The target is a TusA-related sulfurtransferase, a small protein from a family of sulfur carriers. Its site consists of helices and neighbouring loops, where hydrophobic side chains lie among charged ones.

Target sequence: MADRVLDYSGLKCPYPILKLSAQYPQFKQGEIIEVIGDCPTFEKDIKAWCQKLGKPILNIEKQGNKLKVTIRI

Starting antibody Fv: VH: EVQLVQSGAEVKKPGESLKISCKGSGYTSTNFIIGWVRQMPGKGLEWMGIIHLDIDFIRYSPSFQGQVTISADKSITTAYLQWSSLKASDTAMYYCARLRFIENILVVDLWGQGTLVTVSS VL: DIVMTQTPLSSPVTLGQPASISCRSSQSLVDVGGKNALSWLQQRPGQPPRLLIYEASKQDSGVPDRFSGSGAGTDFTLKISRVEAEDVGVYYCMQTYSLPFTFGGGTKVEIK

Predicted complex (target, then binder):
Amino acid sequence: MADRVLDYSGLKCPYPILKLSAQYPQFKQGEIIEVIGDCPTFEKDIKAWCQKLGKPILNIEKQGNKLKVTIRI
Amino acid sequence: EVQLVQSGAEVKKPGESLKISCKGSGYTSTNFIIGWVRQMPGKGLEWMGIIHLDIDFIRYSPSFQGQVTISADKSITTAYLQWSSLKASDTAMYYCARLRFIENILVVDLWGQGTLVTVSS
Amino acid sequence: DIVMTQTPLSSPVTLGQPASISCRSSQSLVDVGGKNALSWLQQRPGQPPRLLIYEASKQDSGVPDRFSGSGAGTDFTLKISRVEAEDVGVYYCMQTYSLPFTFGGGTKVEIK
């Protein structure tokens, strides 16, 4: 069960990753978040974000043109 | 208040390397987003690329991909624009620009003073 | 890439008279939240650009009331109700809807 669901569907890149970065300071360590996006570079951007910040990806699920990424903060 | 201060003017020869800087100063936010903009003499503005200092997110405009390197040093709130081998056609004014969310839209709300780069043989 | 087309290229204006600048984008700039990702910038001679208008119609802080923006979607207008000497310069529209961000070609406002 995710603590937060962040739906960035319809947003053009790079808006999803930049919005995630703007919201991130409000998240608590250990939270499980789901981030949804559908822009062309979203998967690449979210993976790089997690790698840079040291946040494990728990699951990646493709839902049509959307991608849902589950992250532990 | 946030200011963008760019490194000084440069006079270079073709083939030389160059790294220019854009230092942010202010009291707030770890979410610094910096763009680089070229203005060739007598010409308009051209977006070169964008970097998010905190997460090393970098994206280039297609015409500048492989032509320049954008980088940052988060610890001193500084973004960089770098050439490995300058050409005479790189002669231009280079601006850094801050992007910030105003509500849900990114807006360029602050500009550096510019760095004039002159490349002549 | 979103192409931004400005007209006119040059706008010579009698001091105290209005000026109107048009910007057209090759695709809609309306975000999923219904806002237009369109800014207007002023570049006075020898100076860096300065933000005038964001979200198509909202004035940035400290911008004189004589500057107004209008339009939506693909068609946008910047108006200067009464041109003053300090308004001489080049005006650019800029889209931040998608990367790469792009500018119009610029409109030079000058006193005739």

All structures and binding effects here are computed predictions, with no experimental measurements behind them. Residues are numbered sequentially along each chain, not by an antibody scheme.

Problem: Heavy-chain Phe101, in CDR-H3, lies against target Tyr15, Leu18 and Lys19. What does Phe101Pro do?

Solution: It is predicted to impair binding and is dropped. Proline makes no lasting target contact, although heavy-chain Leu106 now reaches target Leu18. The small proline ring probably cannot cover the surface that phenylalanine does.

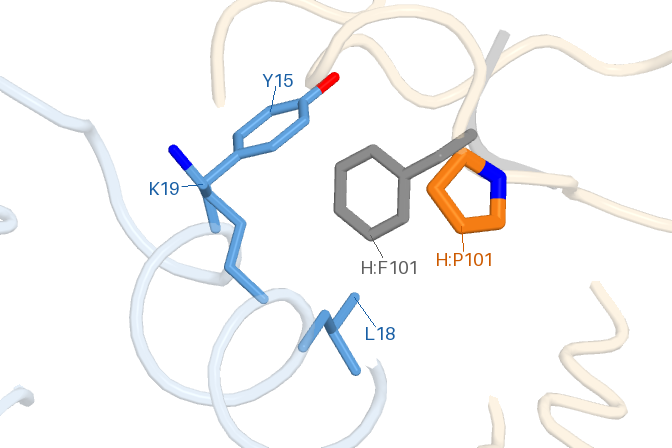
Heavy-chain Phe101Pro, with the old side chain in gray, the new in orange, and target Tyr15, Leu18 and Lys19 in blue. Throughout, dashed lines are the polar contacts of just the one model drawn; the text goes by what most predictions agree on, which may be fewer bonds.

Problem: Light-chain Tyr97, in CDR-L3, rests on target Lys12. How does Tyr97Phe compare?

Solution: The change is predicted to be neutral and is not kept. Phenylalanine still meets Lys12, while light-chain Ser98 loses touch with it. The hydroxyl appears dispensable.

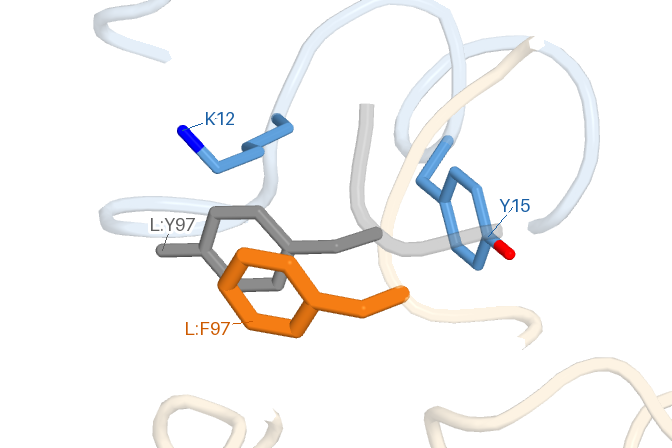
Light-chain Tyr97Phe beside target Lys12 and Tyr15.

Problem: Heavy-chain Asp56, in CDR-H2, forms a salt bridge with target Lys52. Heavy-chain Phe101 covers target Tyr15, Leu18 and Lys19, and heavy-chain Leu106 also touches Tyr15. What follows from Asp56Gly + Phe101Tyr + Leu106Arg?

Solution: The modelled interaction gets much weaker, and the candidate is discarded. The antibody adopts a different pose, with glycine making no steady contact. Tyrosine meets target Pro56 and hydrogen-bonds to the Ile57 backbone, while arginine bonds to the target's Leu58 backbone. Removing a charge pair while making hydrophobic contacts more polar may undermine the original pose.

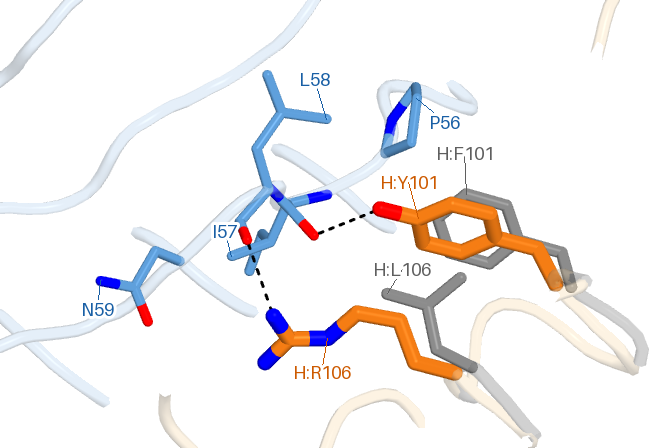
Heavy-chain Phe101Tyr + Leu106Arg near target Pro56, Ile57 and Leu58, with the old binder laid onto the new pose.

Problem: Heavy-chain Asn31 grazes target Ser21, Ala22 and Pro25, heavy-chain Ile105 grazes target Tyr15, and light-chain Val32 sits against target Gly10 and Leu11. How does heavy-chain Asn31Glu + Ile105Asp + light-chain Val32Pro fare?

Solution: It scores about level with the working design, which stays. Glutamate rests on Ala22, aspartate has no steady partner, and proline keeps valine's contacts. These positions seem tolerant.

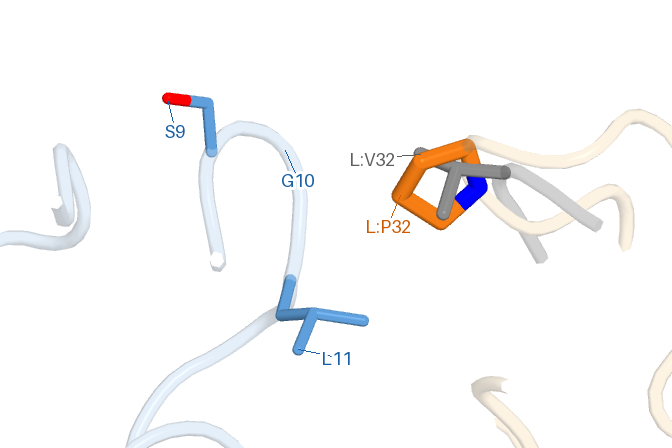
Light-chain Val32Pro beside target Ser9, Gly10 and Leu11.

Problem: Heavy-chain Arg59 pairs with target Asp45, heavy-chain Leu106 touches target Tyr15, and heavy-chain Asn31 skims the target around Ala22. What does Asn31Phe + Arg59Lys + Leu106Phe do?

Solution: This is a far poorer predicted binder and is set aside. The pose shifts. Heavy-chain Phe31 meets target Ser21, Tyr24, Pro25 and Leu53, and heavy-chain Phe106 covers target Tyr15, Leu18, Lys19 and Ala22. Lysine touches target Pro14 without bridging to Asp45, and heavy-chain Asn104 loses its hydrogen bond to Lys19, which pairs with light-chain Asp31 instead. The added packing apparently cannot offset the rearrangement.

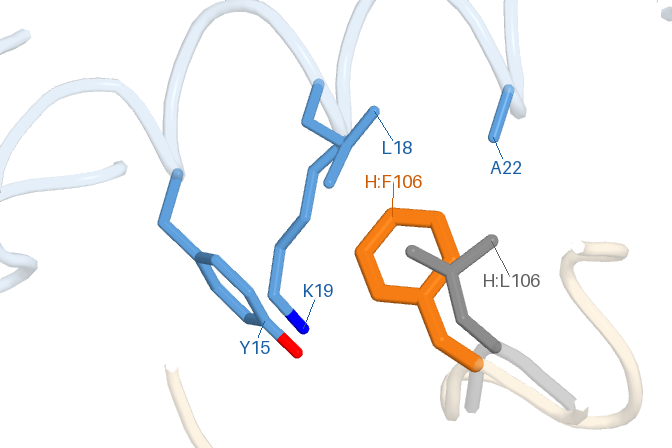
Heavy-chain Leu106Phe with target Tyr15, Leu18, Lys19 and Ala22, the old binder overlaid on the new pose.

Problem: Heavy-chain Phe57 contacts target Pro14, Ile17 and Leu18, heavy-chain Leu106 contacts target Tyr15, and light-chain Leu99 contacts Pro14. What about heavy-chain Phe57Ile + Leu106Phe + light-chain Leu99Tyr?

Solution: The combination is predicted to be deleterious and is dropped. Isoleucine only brushes target Leu18 and Ser21, tyrosine meets Tyr15, and the new phenylalanine again spreads along the helix. As before, heavy-chain Phe101 loses Leu18 and heavy-chain Asn104 loses its bond to target Lys19, suggesting that a ring at heavy-chain 106 crowds its neighbours, though it is never tested alone.

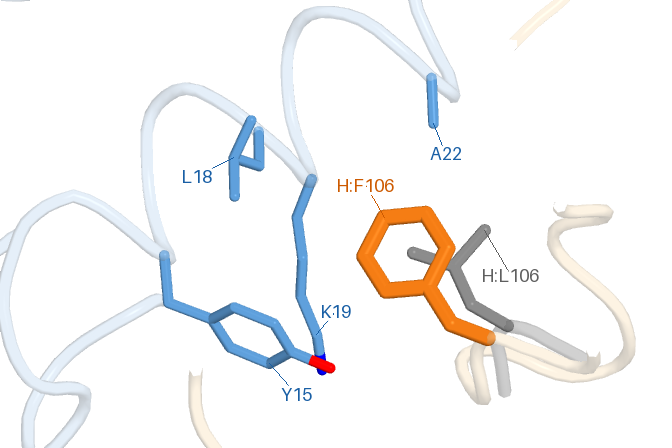
Heavy-chain Leu106Phe against target Tyr15, Leu18, Lys19 and Ala22, with the old binder superimposed on the new pose.

Problem: Light-chain Ser98, in CDR-L3, touches target Lys12. What is the effect of Ser98Glu?

Solution: It is predicted to improve binding and enters the working design. Glutamate forms a salt bridge with Lys12. A negative charge probably complements this loop lysine better than a neutral hydroxyl does.

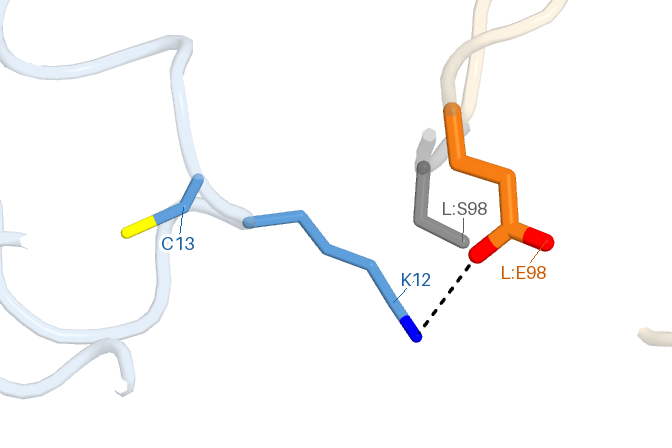
Light-chain Ser98Glu beside target Lys12 and Cys13.

Problem: Heavy-chain Ile55 lies on target Trp49 and Leu53. Heavy-chain Asn104 touches target Leu11 and hydrogen-bonds to Lys19, while the backbone of light-chain Thr96 bonds to target Tyr15. How does heavy-chain Ile55Asp + Asn104Trp + light-chain Thr96Trp compare?

Solution: It scores far below the working design and is rejected. Aspartate hydrogen-bonds to target Ser21, Trp49 and Lys52, and the backbone bond to Tyr15 survives. Heavy-chain Trp104 lies against target Tyr8, Leu11 and Lys19 without asparagine's hydrogen bond, and light-chain Glu98 loses its salt bridge. Added bulk and a charge placed among hydrophobic residues may both contribute.

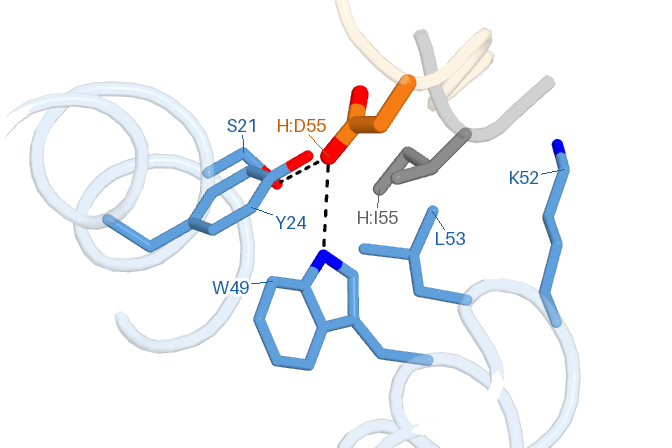
Heavy-chain Ile55Asp among target Ser21, Tyr24, Trp49, Lys52 and Leu53.

Problem: Heavy-chain Ile50 just reaches target Leu18, heavy-chain Ile55 contacts target Trp49 and Leu53, and light-chain Glu98 pairs with target Lys12. What does heavy-chain Ile50Val + Ile55Leu + light-chain Glu98Asp do?

Solution: The modelled interaction gets weaker, so the working design stands. Valine makes no steady contact, leucine keeps only Trp49, and aspartate touches Lys12 without a salt bridge. Each conservative change trims a contact, but this candidate cannot separate their costs.

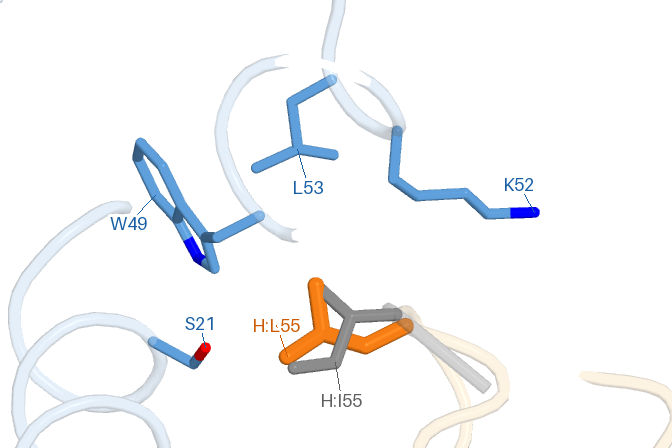
Heavy-chain Ile55Leu near target Trp49 and Leu53.

Problem: Heavy-chain Asn31 now touches target Ala22 and bonds to its backbone. Heavy-chain Ile50 skims target Leu18, and heavy-chain Ile55 meets target Trp49 and Leu53. What follows from Asn31Lys + Ile50Trp + Ile55Ser?

Solution: The set is predicted to be neutral and is not adopted. In a shifted pose, lysine meets target Tyr24 and Pro25, tryptophan meets Leu18, and serine keeps Leu53. Heavy-chain Ile33 gains helix contacts, while heavy-chain His52 and Phe57 lose Leu18. Gains and losses seem to cancel.

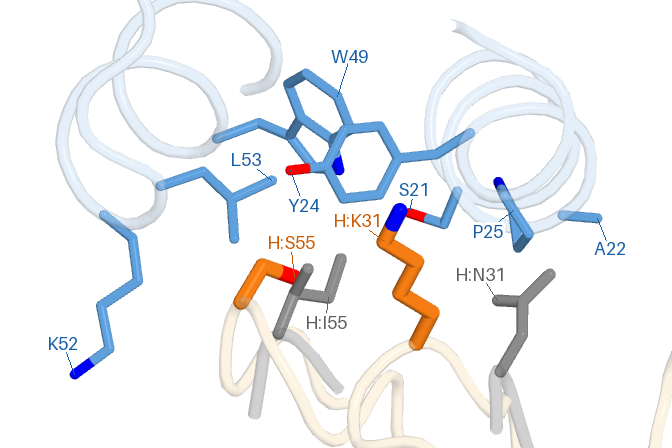
Heavy-chain Ile55Ser + Asn31Lys with target Ala22, Tyr24, Pro25, Trp49 and Leu53.

Problem: Heavy-chain Phe57, in CDR-H2, covers target Pro14, Ile17 and Leu18. How does Phe57Leu fare?

Solution: It gives a better predicted binder and is carried forward. Leucine keeps only Pro14, and heavy-chain Glu103 loses a backbone hydrogen bond to target Lys19. The contacts do not explain the gain.

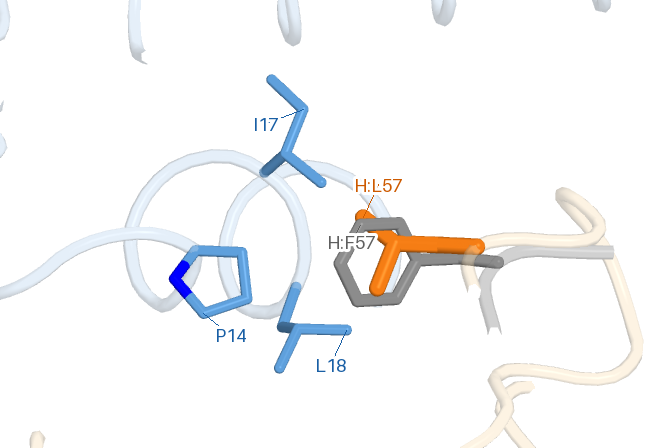
Heavy-chain Phe57Leu beside target Pro14, Ile17 and Leu18.

Problem: Light-chain Phe101, in CDR-L3, leans on target Tyr15. What does Phe101Asp do here?

Solution: It is predicted to impair binding and is dropped. Aspartate hydrogen-bonds to Tyr15, light-chain Leu99 also reaches that tyrosine, and heavy-chain Arg59 gains target Pro14. The hydrogen bond probably does not repay the cost of stripping water from a carboxylate.

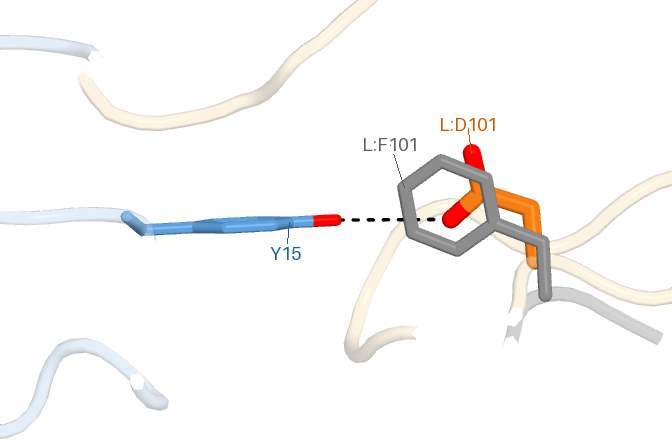
Light-chain Phe101Asp beside target Tyr15.

Problem: Heavy-chain Phe32 has no steady target contact, heavy-chain Asn104 touches target Leu11 and bonds to Lys19, and light-chain Thr96 bonds through its backbone to target Tyr15. What about heavy-chain Phe32Ile + Asn104Asp + light-chain Thr96Met?

Solution: The modelled interaction gets stronger, and all three changes are kept. Aspartate forms a salt bridge and a backbone hydrogen bond with Lys19, isoleucine has no steady contact, and methionine preserves the bond to Tyr15. Heavy-chain Phe101 gains target Ala22, while light-chain Phe101 loses Tyr15 and heavy-chain His52 loses target Leu18. The new charge pair is a plausible contributor, but is not tested alone.

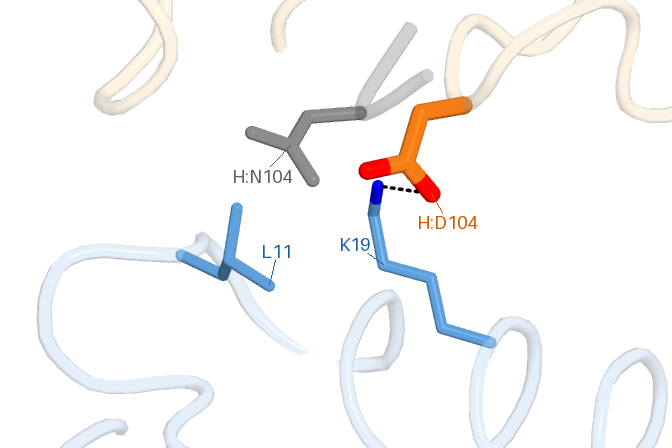
Heavy-chain Asn104Asp with target Leu11 and Lys19.

Problem: Heavy-chain Asp54, in CDR-H2, only brushes target Lys52. What is the effect of Asp54Glu?

Solution: It scores about the same and is not kept. The longer side chain hydrogen-bonds to target Tyr24 and touches Leu53, while heavy-chain Asn31 loses a bond to the target's Ser21 backbone. This may be an even trade.

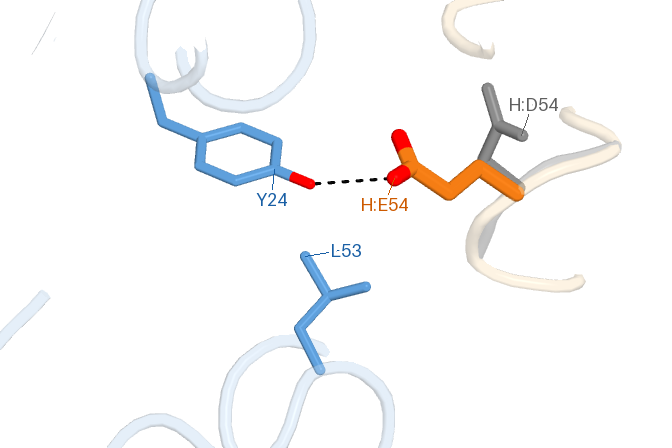
Heavy-chain Asp54Glu near target Tyr24 and Leu53.

Problem: Light-chain Glu98 lies against target Lys12 and forms a salt bridge with it. What does Glu98Asp do alone?

Solution: It is predicted to be neutral, and glutamate stays. Aspartate touches Lys12 without the bridge, so a nearby negative charge may suffice. This hints that the heavy-chain changes mattered in the earlier candidate containing Glu98Asp, although the working design differed then.

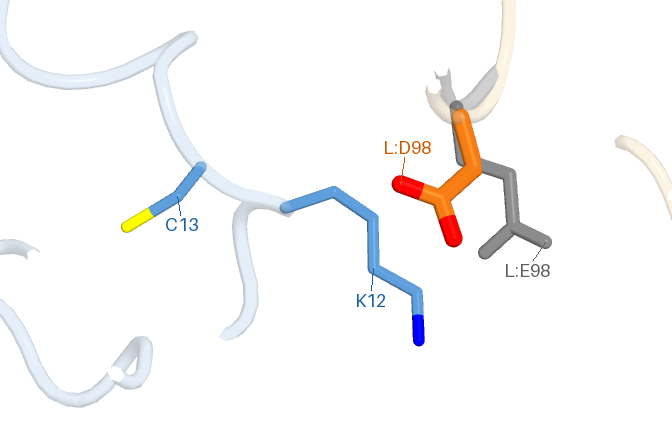
Light-chain Glu98Asp beside target Lys12 and Cys13.

Problem: Heavy-chain Thr30 grazes target Pro25, heavy-chain Arg59 pairs with target Asp45, and light-chain Tyr97 rests on target Lys12. How does heavy-chain Thr30Ile + Arg59Lys + light-chain Tyr97Asp compare?

Solution: It scores below the working design and is dropped. Isoleucine settles on Pro25, lysine bridges to Asp45 and touches target Pro14, and aspartate bridges to Lys12. These favorable-looking contacts leave the decline unexplained.

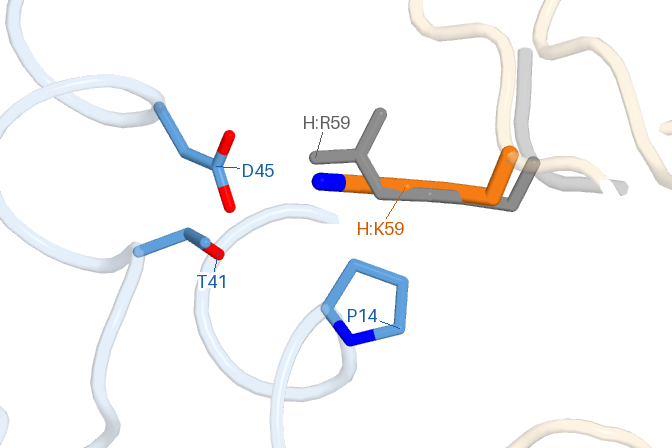
Heavy-chain Arg59Lys with target Pro14, Thr41 and Asp45.

The best design of the series carries heavy-chain Phe32Ile + Phe57Leu + Asn104Asp and light-chain Thr96Met + Ser98Glu. It is a far better predicted binder than the start, with a confidently modelled interface.

Final sequence: VH: EVQLVQSGAEVKKPGESLKISCKGSGYTSTNIIIGWVRQMPGKGLEWMGIIHLDIDLIRYSPSFQGQVTISADKSITTAYLQWSSLKASDTAMYYCARLRFIEDILVVDLWGQGTLVTVSS VL: DIVMTQTPLSSPVTLGQPASISCRSSQSLVDVGGKNALSWLQQRPGQPPRLLIYEASKQDSGVPDRFSGSGAGTDFTLKISRVEAEDVGVYYCMQMYELPFTFGGGTKVEIK

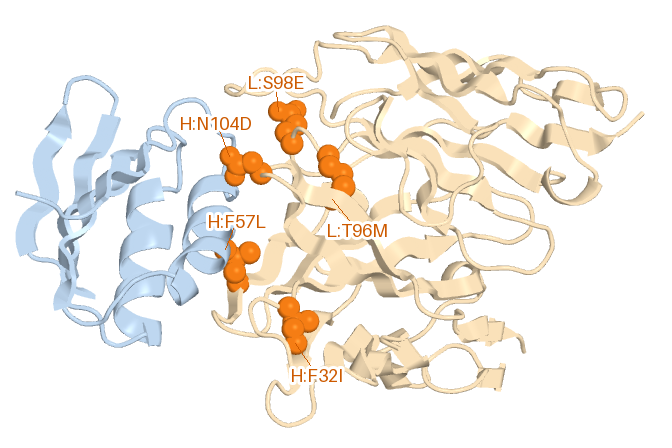
The final complex, with the target pale blue, the binder pale orange, and side chains that differ from the start as orange spheres.

For this target, the predictions favor a hydrophobic core with complementary charges around it. Heavy-chain Phe101 covers target Tyr15, Leu18, Lys19 and Ala22, helped at Tyr15 by heavy-chain Leu106 and the backbone of light-chain Met96. Leucines at heavy-chain 57 and light-chain 99 meet target Pro14, and heavy-chain Ile55 meets target Trp49. Acidic side chains at light-chain 98, heavy-chain 104 and heavy-chain 56 face target Lys12, Lys19 and Lys52 respectively, while heavy-chain Arg59 pairs with target Asp45.

The predictions disfavor proline at heavy-chain 101 and aspartate at light-chain 101. On the weaker evidence of combined changes, they also argue against phenylalanine or arginine at heavy-chain 106 and lysine at heavy-chain 59. Extra contacts alone are no guarantee of stronger predicted binding.